# Side-chain swaps in a minibinder against a gp18 domain protein

The target was the Cyanophage baseplate Pam3 plug gp18 domain-containing protein from Formicincola oecophyllae: MITIYFEPSQYTAPPFQFSCALAEDNMTVSITWNAAAGRWYFRLQDGSFETLLYRPLIASPVDYDFNLVAGLSASSIVFREATQMFEITP

The starting design was a helical minibinder of 94 residues: SLYEQNFDSIVEMYEAADSANEFVDEAMEKYGKYLSKKERKEFKKELRKVYRKGKKLAYEEMSISEAARLMESIIESEMKLVKILKLIAKRKNQ

Folding the sequences together gives this model.
């Protein structure tokens, strides 16, 4: 499991971006502020930088894994509310 | 790439629109000419689903299990839209 810290704060300049190796491809994750919705959004791009998903960032509670890439990848990406970390299981 | 520009344009329309009808109308005005009658019907259908379900997921309080079901439905529609947007990019390039 790989962990990446993201704390949405006054000092975090959008977009926040990182790369990670998933089962299907090397992917790029971008976290961007959606002013209309007043919340952070999750964008997933494949190895050719083509967007596969654009949807609200849903945080997972301590006892439930909300997989942000469910149905698209055999890997998982979970954003843990308590730790403010992405948990990536390749 | 032209596909990624098209995707970003759809995101801008999604964010700016006040209703599903407005979102669909704007996307069809820009991209409808590259699609057959059958493809337009599918494009409108999936755009409407993504808008309504995406806004519901973004704005409404719900249980984590309800959010997971909604997300699965959004992913299904997004995969179809990605396919159509790649087709549009190919036809614009011709």
């Amino acid at each position: 499991m790989i962990t990446i810290y993201f704390e949405p704060s006054q000092y975090t300049a959008p977009p926040f971006q990182f790369s990670c190796a998933l089962a299907e491809d090397n992917m790029t994750v971008s976290i961007t502020w959606n002013a209309a919705a007043g919340r952070w959004y999750f964008r997933l791009q494949d190895g050719s930088f083509e967007t596969l998903l654009y949807r609200p960032l849903i945080a997972s509670p301590v006892d439930y894994d909300f997989n942000l890439v469910a149905g698209l990848s055999a890997s998982s990406i979970v954003f843990r509310e308590a730790t403010q970390m992405f948990e990536i299981t390749p | 790439s032209l596909y990624e520009q098209n995707f970003d344009s759809i995101v801008e329309m999604y964010e700016a629109a006040d209703s599903a009808n407005e979102f669909v109308d704007e996307a069809m005005e820009k991209y409808g000419k590259y699609l057959s009658k059958k493809e337009r019907k599918e494009f409108k259908k999936e755009l409407r689903k993504v808008y309504r379900k995406g806004k519901k997921l973004a704005y409404e309080e719900m249980s984590i299990s309800e959010a997971a079901r909604l997300m699965e439905s959004i992913i299904e529609s997004e995969m179809k839209l990605v396919k159509i947007l790649k087709l549009i990019a190919k036809r614009k390039n011709q």

The site spanned target strands bearing R43, Y54 and R55, and loops bearing E50, F66 and L72. The binder met it with helix 1, the end of helix 3 and helix 4. All structures and outcomes here were predicted by computer, and none was measured.

## D8E/A67G

This design ranked worse than the start, which remained the running best. In helix 1, D8 had formed a salt bridge with target R43; in helix 4, A67 had grazed target F66. The variant could not be placed reliably, so neither the longer acid nor the helix-loosening glycine could be singled out.

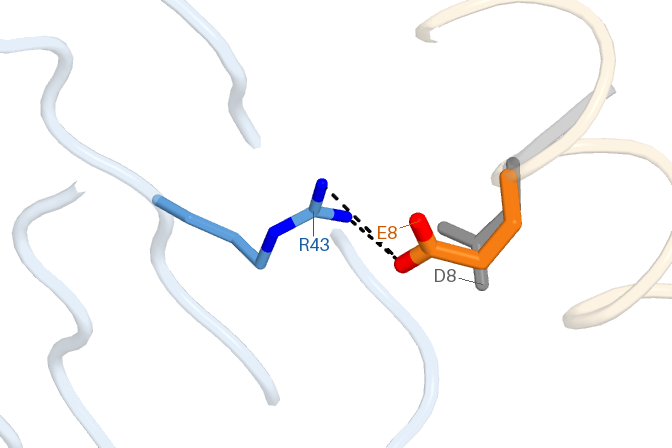
D8E beside target R43, with the old side chain gray, the new one orange and target residues blue. The close-ups each come from a single predicted structure, whose polar contacts are dashed; some don't hold up in repeat predictions, and the text doesn't count them.

## F7Q/I64L

With F7Q/I64L, the modelled interface deteriorated sharply. Binder F7 had rested on target T51 and Y54, and binder I64 on target P61, Y64 and F66. No dependable pose emerged. Losing the aromatic ring and reshaping the aliphatic side chain could each have spoiled the packing.

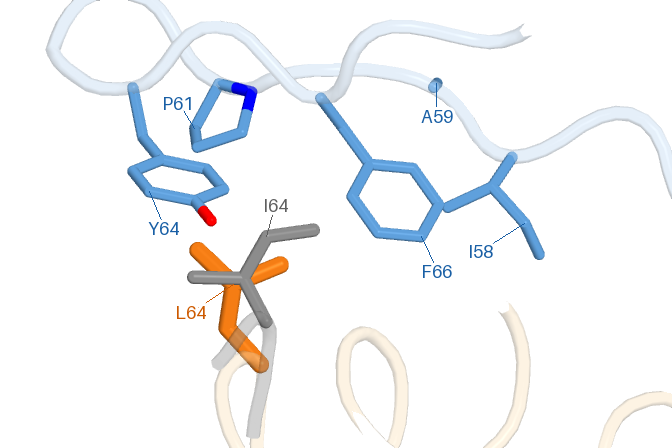
I64L near target P61, Y64 and F66.

## A58G/Y59F

A58G/Y59F scored level with the running best and was not kept. At the end of helix 3, G58 retained the backbone hydrogen bond to target R39. F59 lost the tyrosine's bond to the target A36 backbone and its packing on A36 and A37. Binder E78 gained a salt bridge to target R55, perhaps offsetting these and other losses.

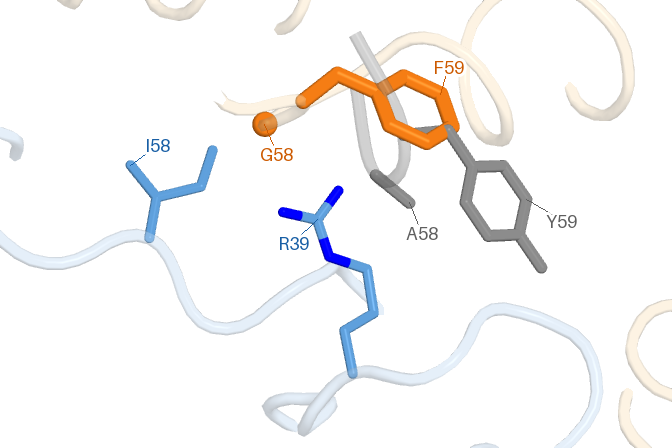
Y59F and A58G near target R39 and I58, with the old binder laid onto the new pose.

## F7K/E78N

This pair was expected to reduce affinity greatly, and its binding mode was uncertain. Lysine put a charge where binder F7 had covered target T51 and Y54. Asparagine shortened E78 of helix 4, which had lain on target L53 and bonded to the Y54 backbone.

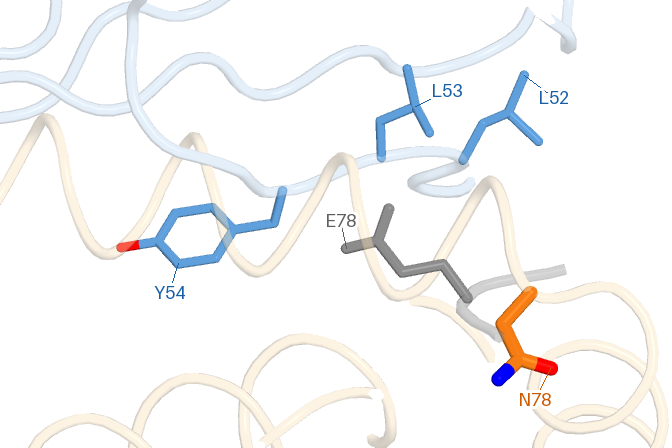
E78N near target L52, L53 and Y54, with the variant laid onto the earlier pose.

## I64E

I64E ranked worse than the running best. The isoleucine had nestled against target P61, Y64 and F66. Although the variant gave no trustworthy structure, a carboxylate would probably be costly to bury against these rings.

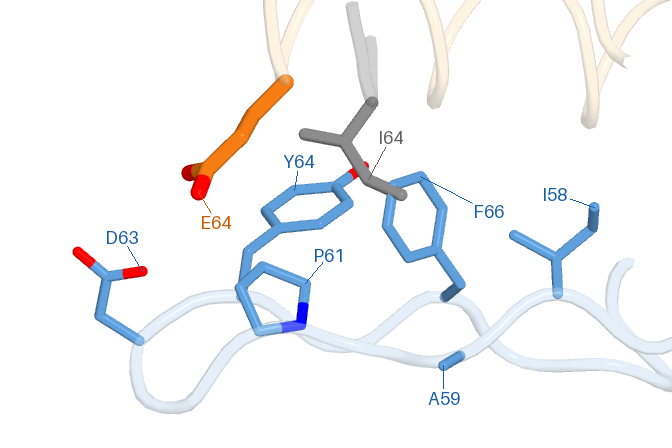
I64E among target P61, D63, Y64 and F66.

## M71F/K86Q

The M71F/K86Q design scored below the running best. In helix 4, flexible M71 had lain against target R55 and F66, while K86 had paired with target E50. Either the rigid ring or the lost charge might have mattered, but the pose was too uncertain to tell.

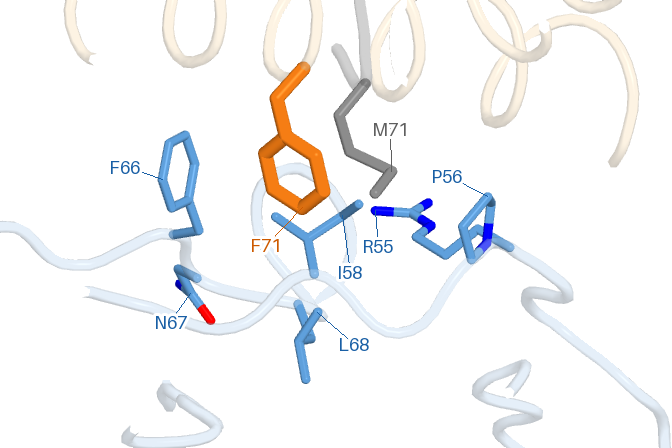
M71F near target R55, I58 and F66.

## I74D

With I74D, the modelled interface improved greatly, and this design became the running best. The isoleucine in helix 4 had made no lasting target contact, whereas aspartate formed a salt bridge with target R55. Giving that arginine a counter-charge probably drove the gain. Binder I75 left R55, while binder Y14 engaged target Y41 and binder F7 reached target R43.

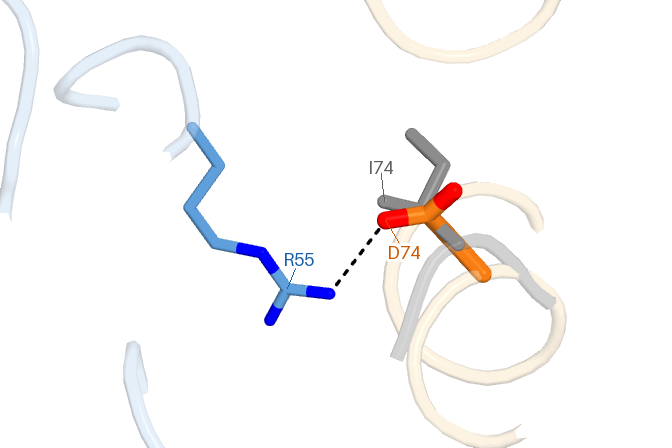
I74D beside target R55.

## E78D

E78D was expected to reduce affinity relative to the new running best. The shorter acid kept a salt bridge to target R55 but lost the hydrogen bond to the target Y54 backbone. Binder D74 also lost R55, and binder M79 left target L72. Position 78 apparently needed reach as well as polarity.

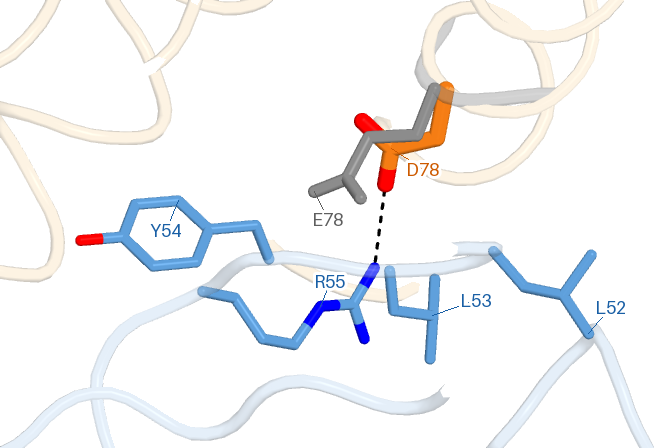
E78D near target L53, Y54 and R55.

## E4N/E78Q

E4N/E78Q ranked better and was carried forward. In helix 1, N4 gave up the glutamate's links to target R43 and Q45, bonding to the backbone of target F49 and T51. Q78 surrendered the salt bridge to target R55, but kept the Y54 backbone bond and lay against L53. Glutamine may have preserved the reach without competing with binder D74, though the swaps were not separated here.

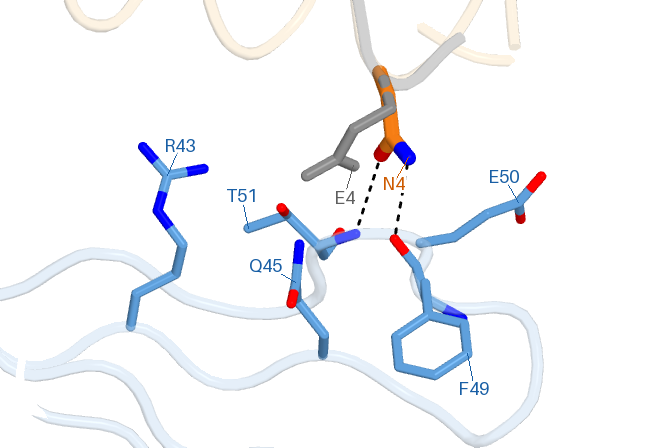
E4N near target R43, Q45, F49, E50 and T51.

## Y3G/N4P

Under Y3G/N4P, the modelled interface deteriorated. Binder Y3 had covered target E50 and bonded to the T51 backbone; glycine did neither. Proline, having no hydrogen-bond donor, could not replace the bonds from binder N4 to target F49 and T51. Further along helix 1, F7 lost its packing on target Y54.

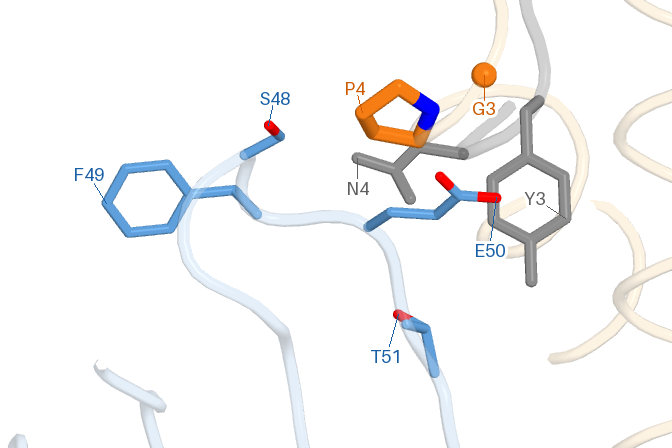
N4P and Y3G near target F49, E50 and T51.

## Y59W/M71Q

This design scored far below the running best. Binder W59 lost the tyrosine's hold on target A36 and A37. Binder Q71 hydrogen-bonded to target R55 and the N67 backbone, but abandoned the methionine's packing on target I58 and L68. The new polar contacts seemingly did not repay the losses.

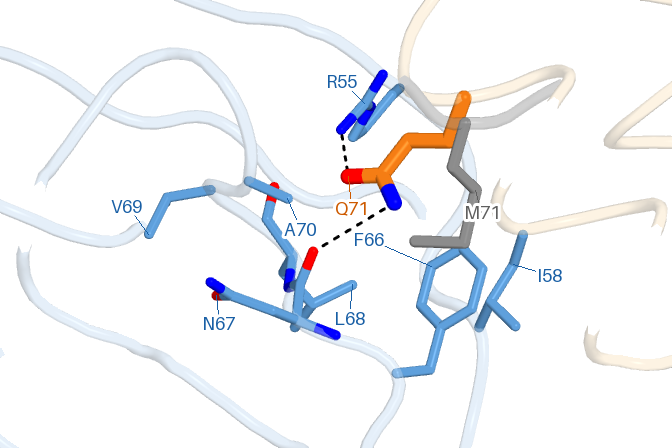
M71Q near target R55, I58, F66, N67 and L68.

## Y3V

Y3V alone ranked worse. Valine only brushed target E50 and made no bond to the T51 backbone, and binder K86 lost its salt bridge to E50. Binder S1 and N4 picked up hydrogen bonds nearby, yet these apparently could not replace the tyrosine's broad ring and hydroxyl.

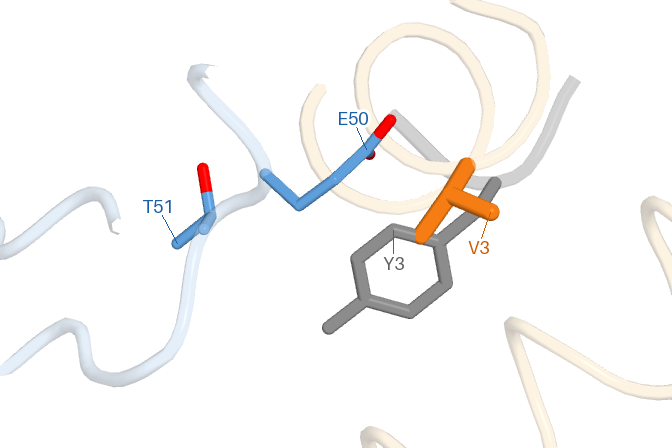
Y3V beside target E50 and T51.

## A67M/I75S

A67M/I75S was expected to enhance affinity and became the running best. Both swaps lay in helix 4. Methionine extended the alanine's contact with target F66 to I58. Serine traded some of the isoleucine's packing for hydrogen bonds to target R55 and the A70 backbone, still touching G71 and L72. Fuller nonpolar coverage, better polar pairing or both could explain the gain.

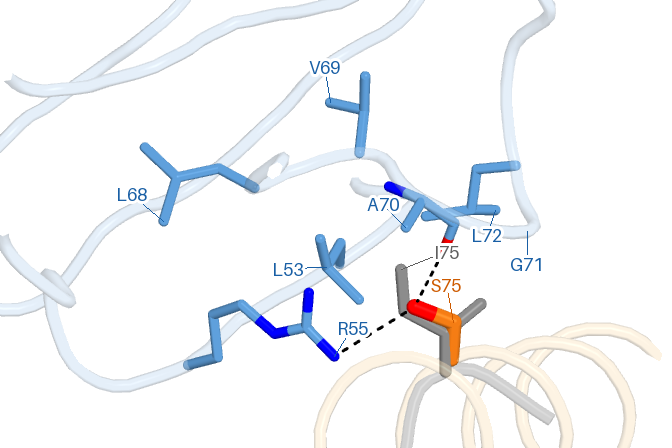
I75S near target R55, A70, G71 and L72.

## N4T/M71F

N4T/M71F ranked far worse than the running best. Binder T4 lost the bonds to the target F49 and T51 backbone. Binder F71 kept the methionine's partners and added packing on target R55 and N67, but binder M67 lost target I58. The ring may have crowded its neighbour, although the threonine could also have been responsible.

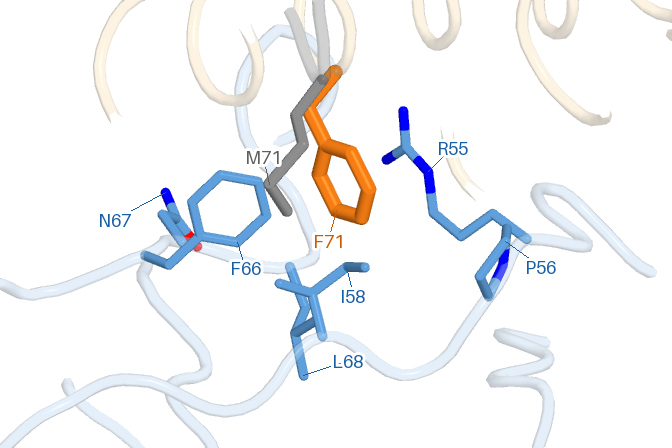
M71F among target R55, I58, F66, N67 and L68.

## M71K/E72M

Here the modelled interface deteriorated severely. Binder K71 lost the packing on target I58 and L68, and binder I64 slipped off target F66. Binder M72 settled on target A70 and G71, which the glutamate had only skimmed. A positive charge beside a hydrophobic patch and target R55 was a plausible, though not isolated, cause.

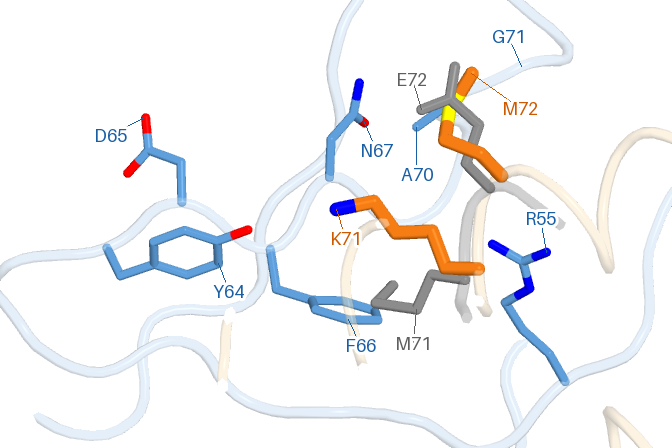
M71K and E72M near target R55, F66, A70 and G71.

## F7K/Q78N

A large reduction in affinity was expected for F7K/Q78N. Neither new side chain held the target, whereas binder F7 had packed on target T51 and Y54, and binder Q78 had engaged target L53 and the Y54 backbone. Other helix 1 contacts faded too, suggesting that this strand anchored the wider interface.

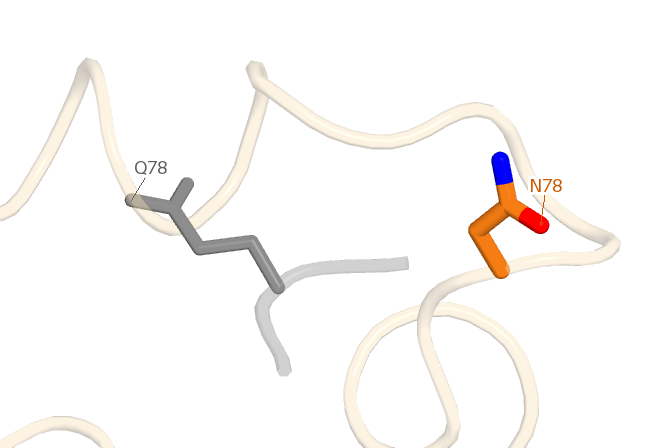
Q78N, with the old binder laid onto the new pose and no target residue close enough to draw.

## N4E

Restoring glutamate with N4E left the ranking essentially unchanged, so N4 stayed. Binder E4 regained the salt bridge to target R43 and hydrogen bonds to Q45 and T51, while losing the F49 backbone bond. The tie hinted that E78Q had supplied the earlier gain from E4N/E78Q, although the background had since changed.

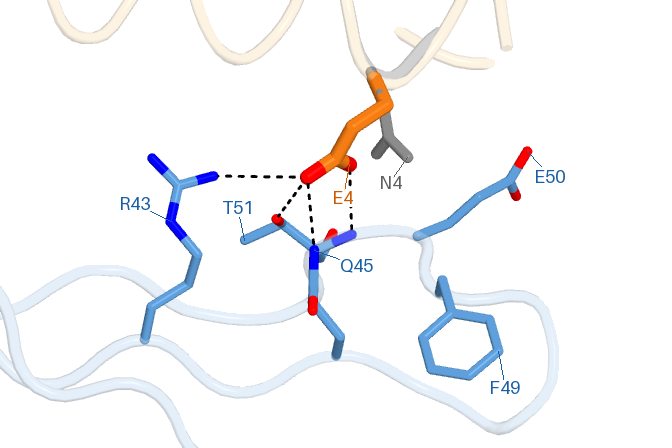
N4E near target R43, Q45, F49, E50 and T51.

## A68I

A68I scored far below the running best. This helix 4 alanine had sat against target Y64 and F66. No reliable complex was predicted for the isoleucine, whose branched bulk probably held the helix away from those rings.

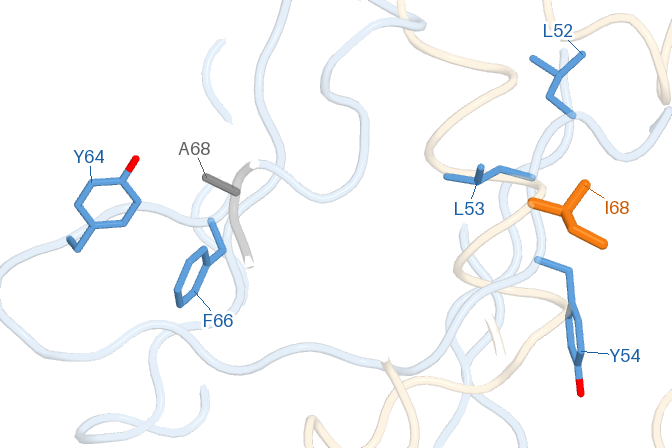
A68I near target Y54, Y64 and F66, with the variant laid onto the earlier pose.

## Y59I/K86H

Y59I/K86H ranked far worse. Binder I59 lost the contacts with target A36 and A37, and binder H86 lost the salt bridge to target E50. The binder shifted on the target, and its N4, S75 and Q78 each shed a contact. Neither swap could be blamed alone.

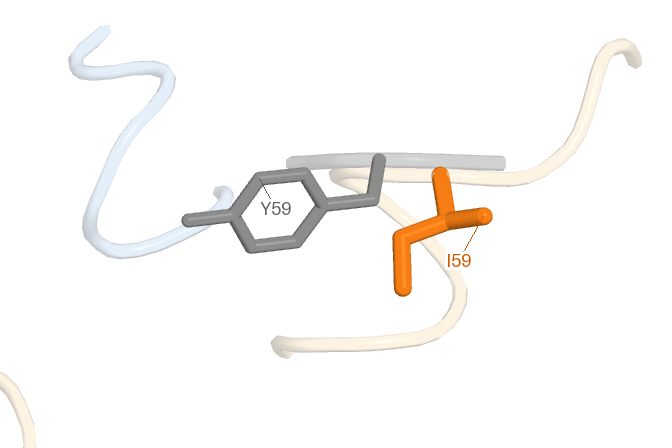
Y59I, with the old binder laid onto the new pose and no target residue close enough to draw.

## The final design

The best design overall carried E4N, A67M, I74D, I75S and E78Q. It ranked far better than the start, with a confidently predicted interface.

Its sequence was: SLYNQNFDSIVEMYEAADSANEFVDEAMEKYGKYLSKKERKEFKKELRKVYRKGKKLAYEEMSISEMARLMESDSESQMKLVKILKLIAKRKNQ

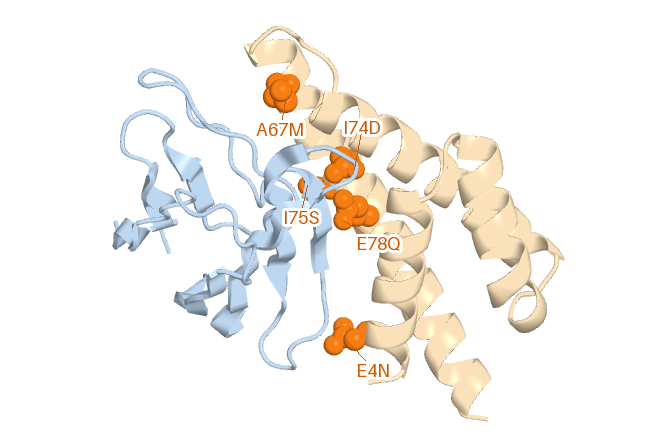
The final complex, with the target pale blue, the binder pale orange and side chains that differ from the start as orange spheres.

## What the target wants

The predictions most clearly favored an acid at binder position 74 to meet target R55. Around it they favored glutamine at 78, long enough to reach the target Y54 backbone, and serine at 75 together with methionine at 67. The target patch of I58, Y64, F66 and L68 suited nonpolar partners: binder I64, M67, a small A68 and a flexible M71.

In helix 1, the favored designs kept aromatic Y3 and F7 against target E50, T51 and Y54, while position 4 accepted asparagine or glutamate. They also kept salt bridges from binder D8 to target R43 and from binder K86 to target E50. Binder position 59 tolerated phenylalanine alongside A58G.

On the binder, the predictions argued against charge at 64, bulk at 68, and shorter side chains at 3 or 78. Replacing F7 or M71 was also disfavored, though only ever in combination with another swap.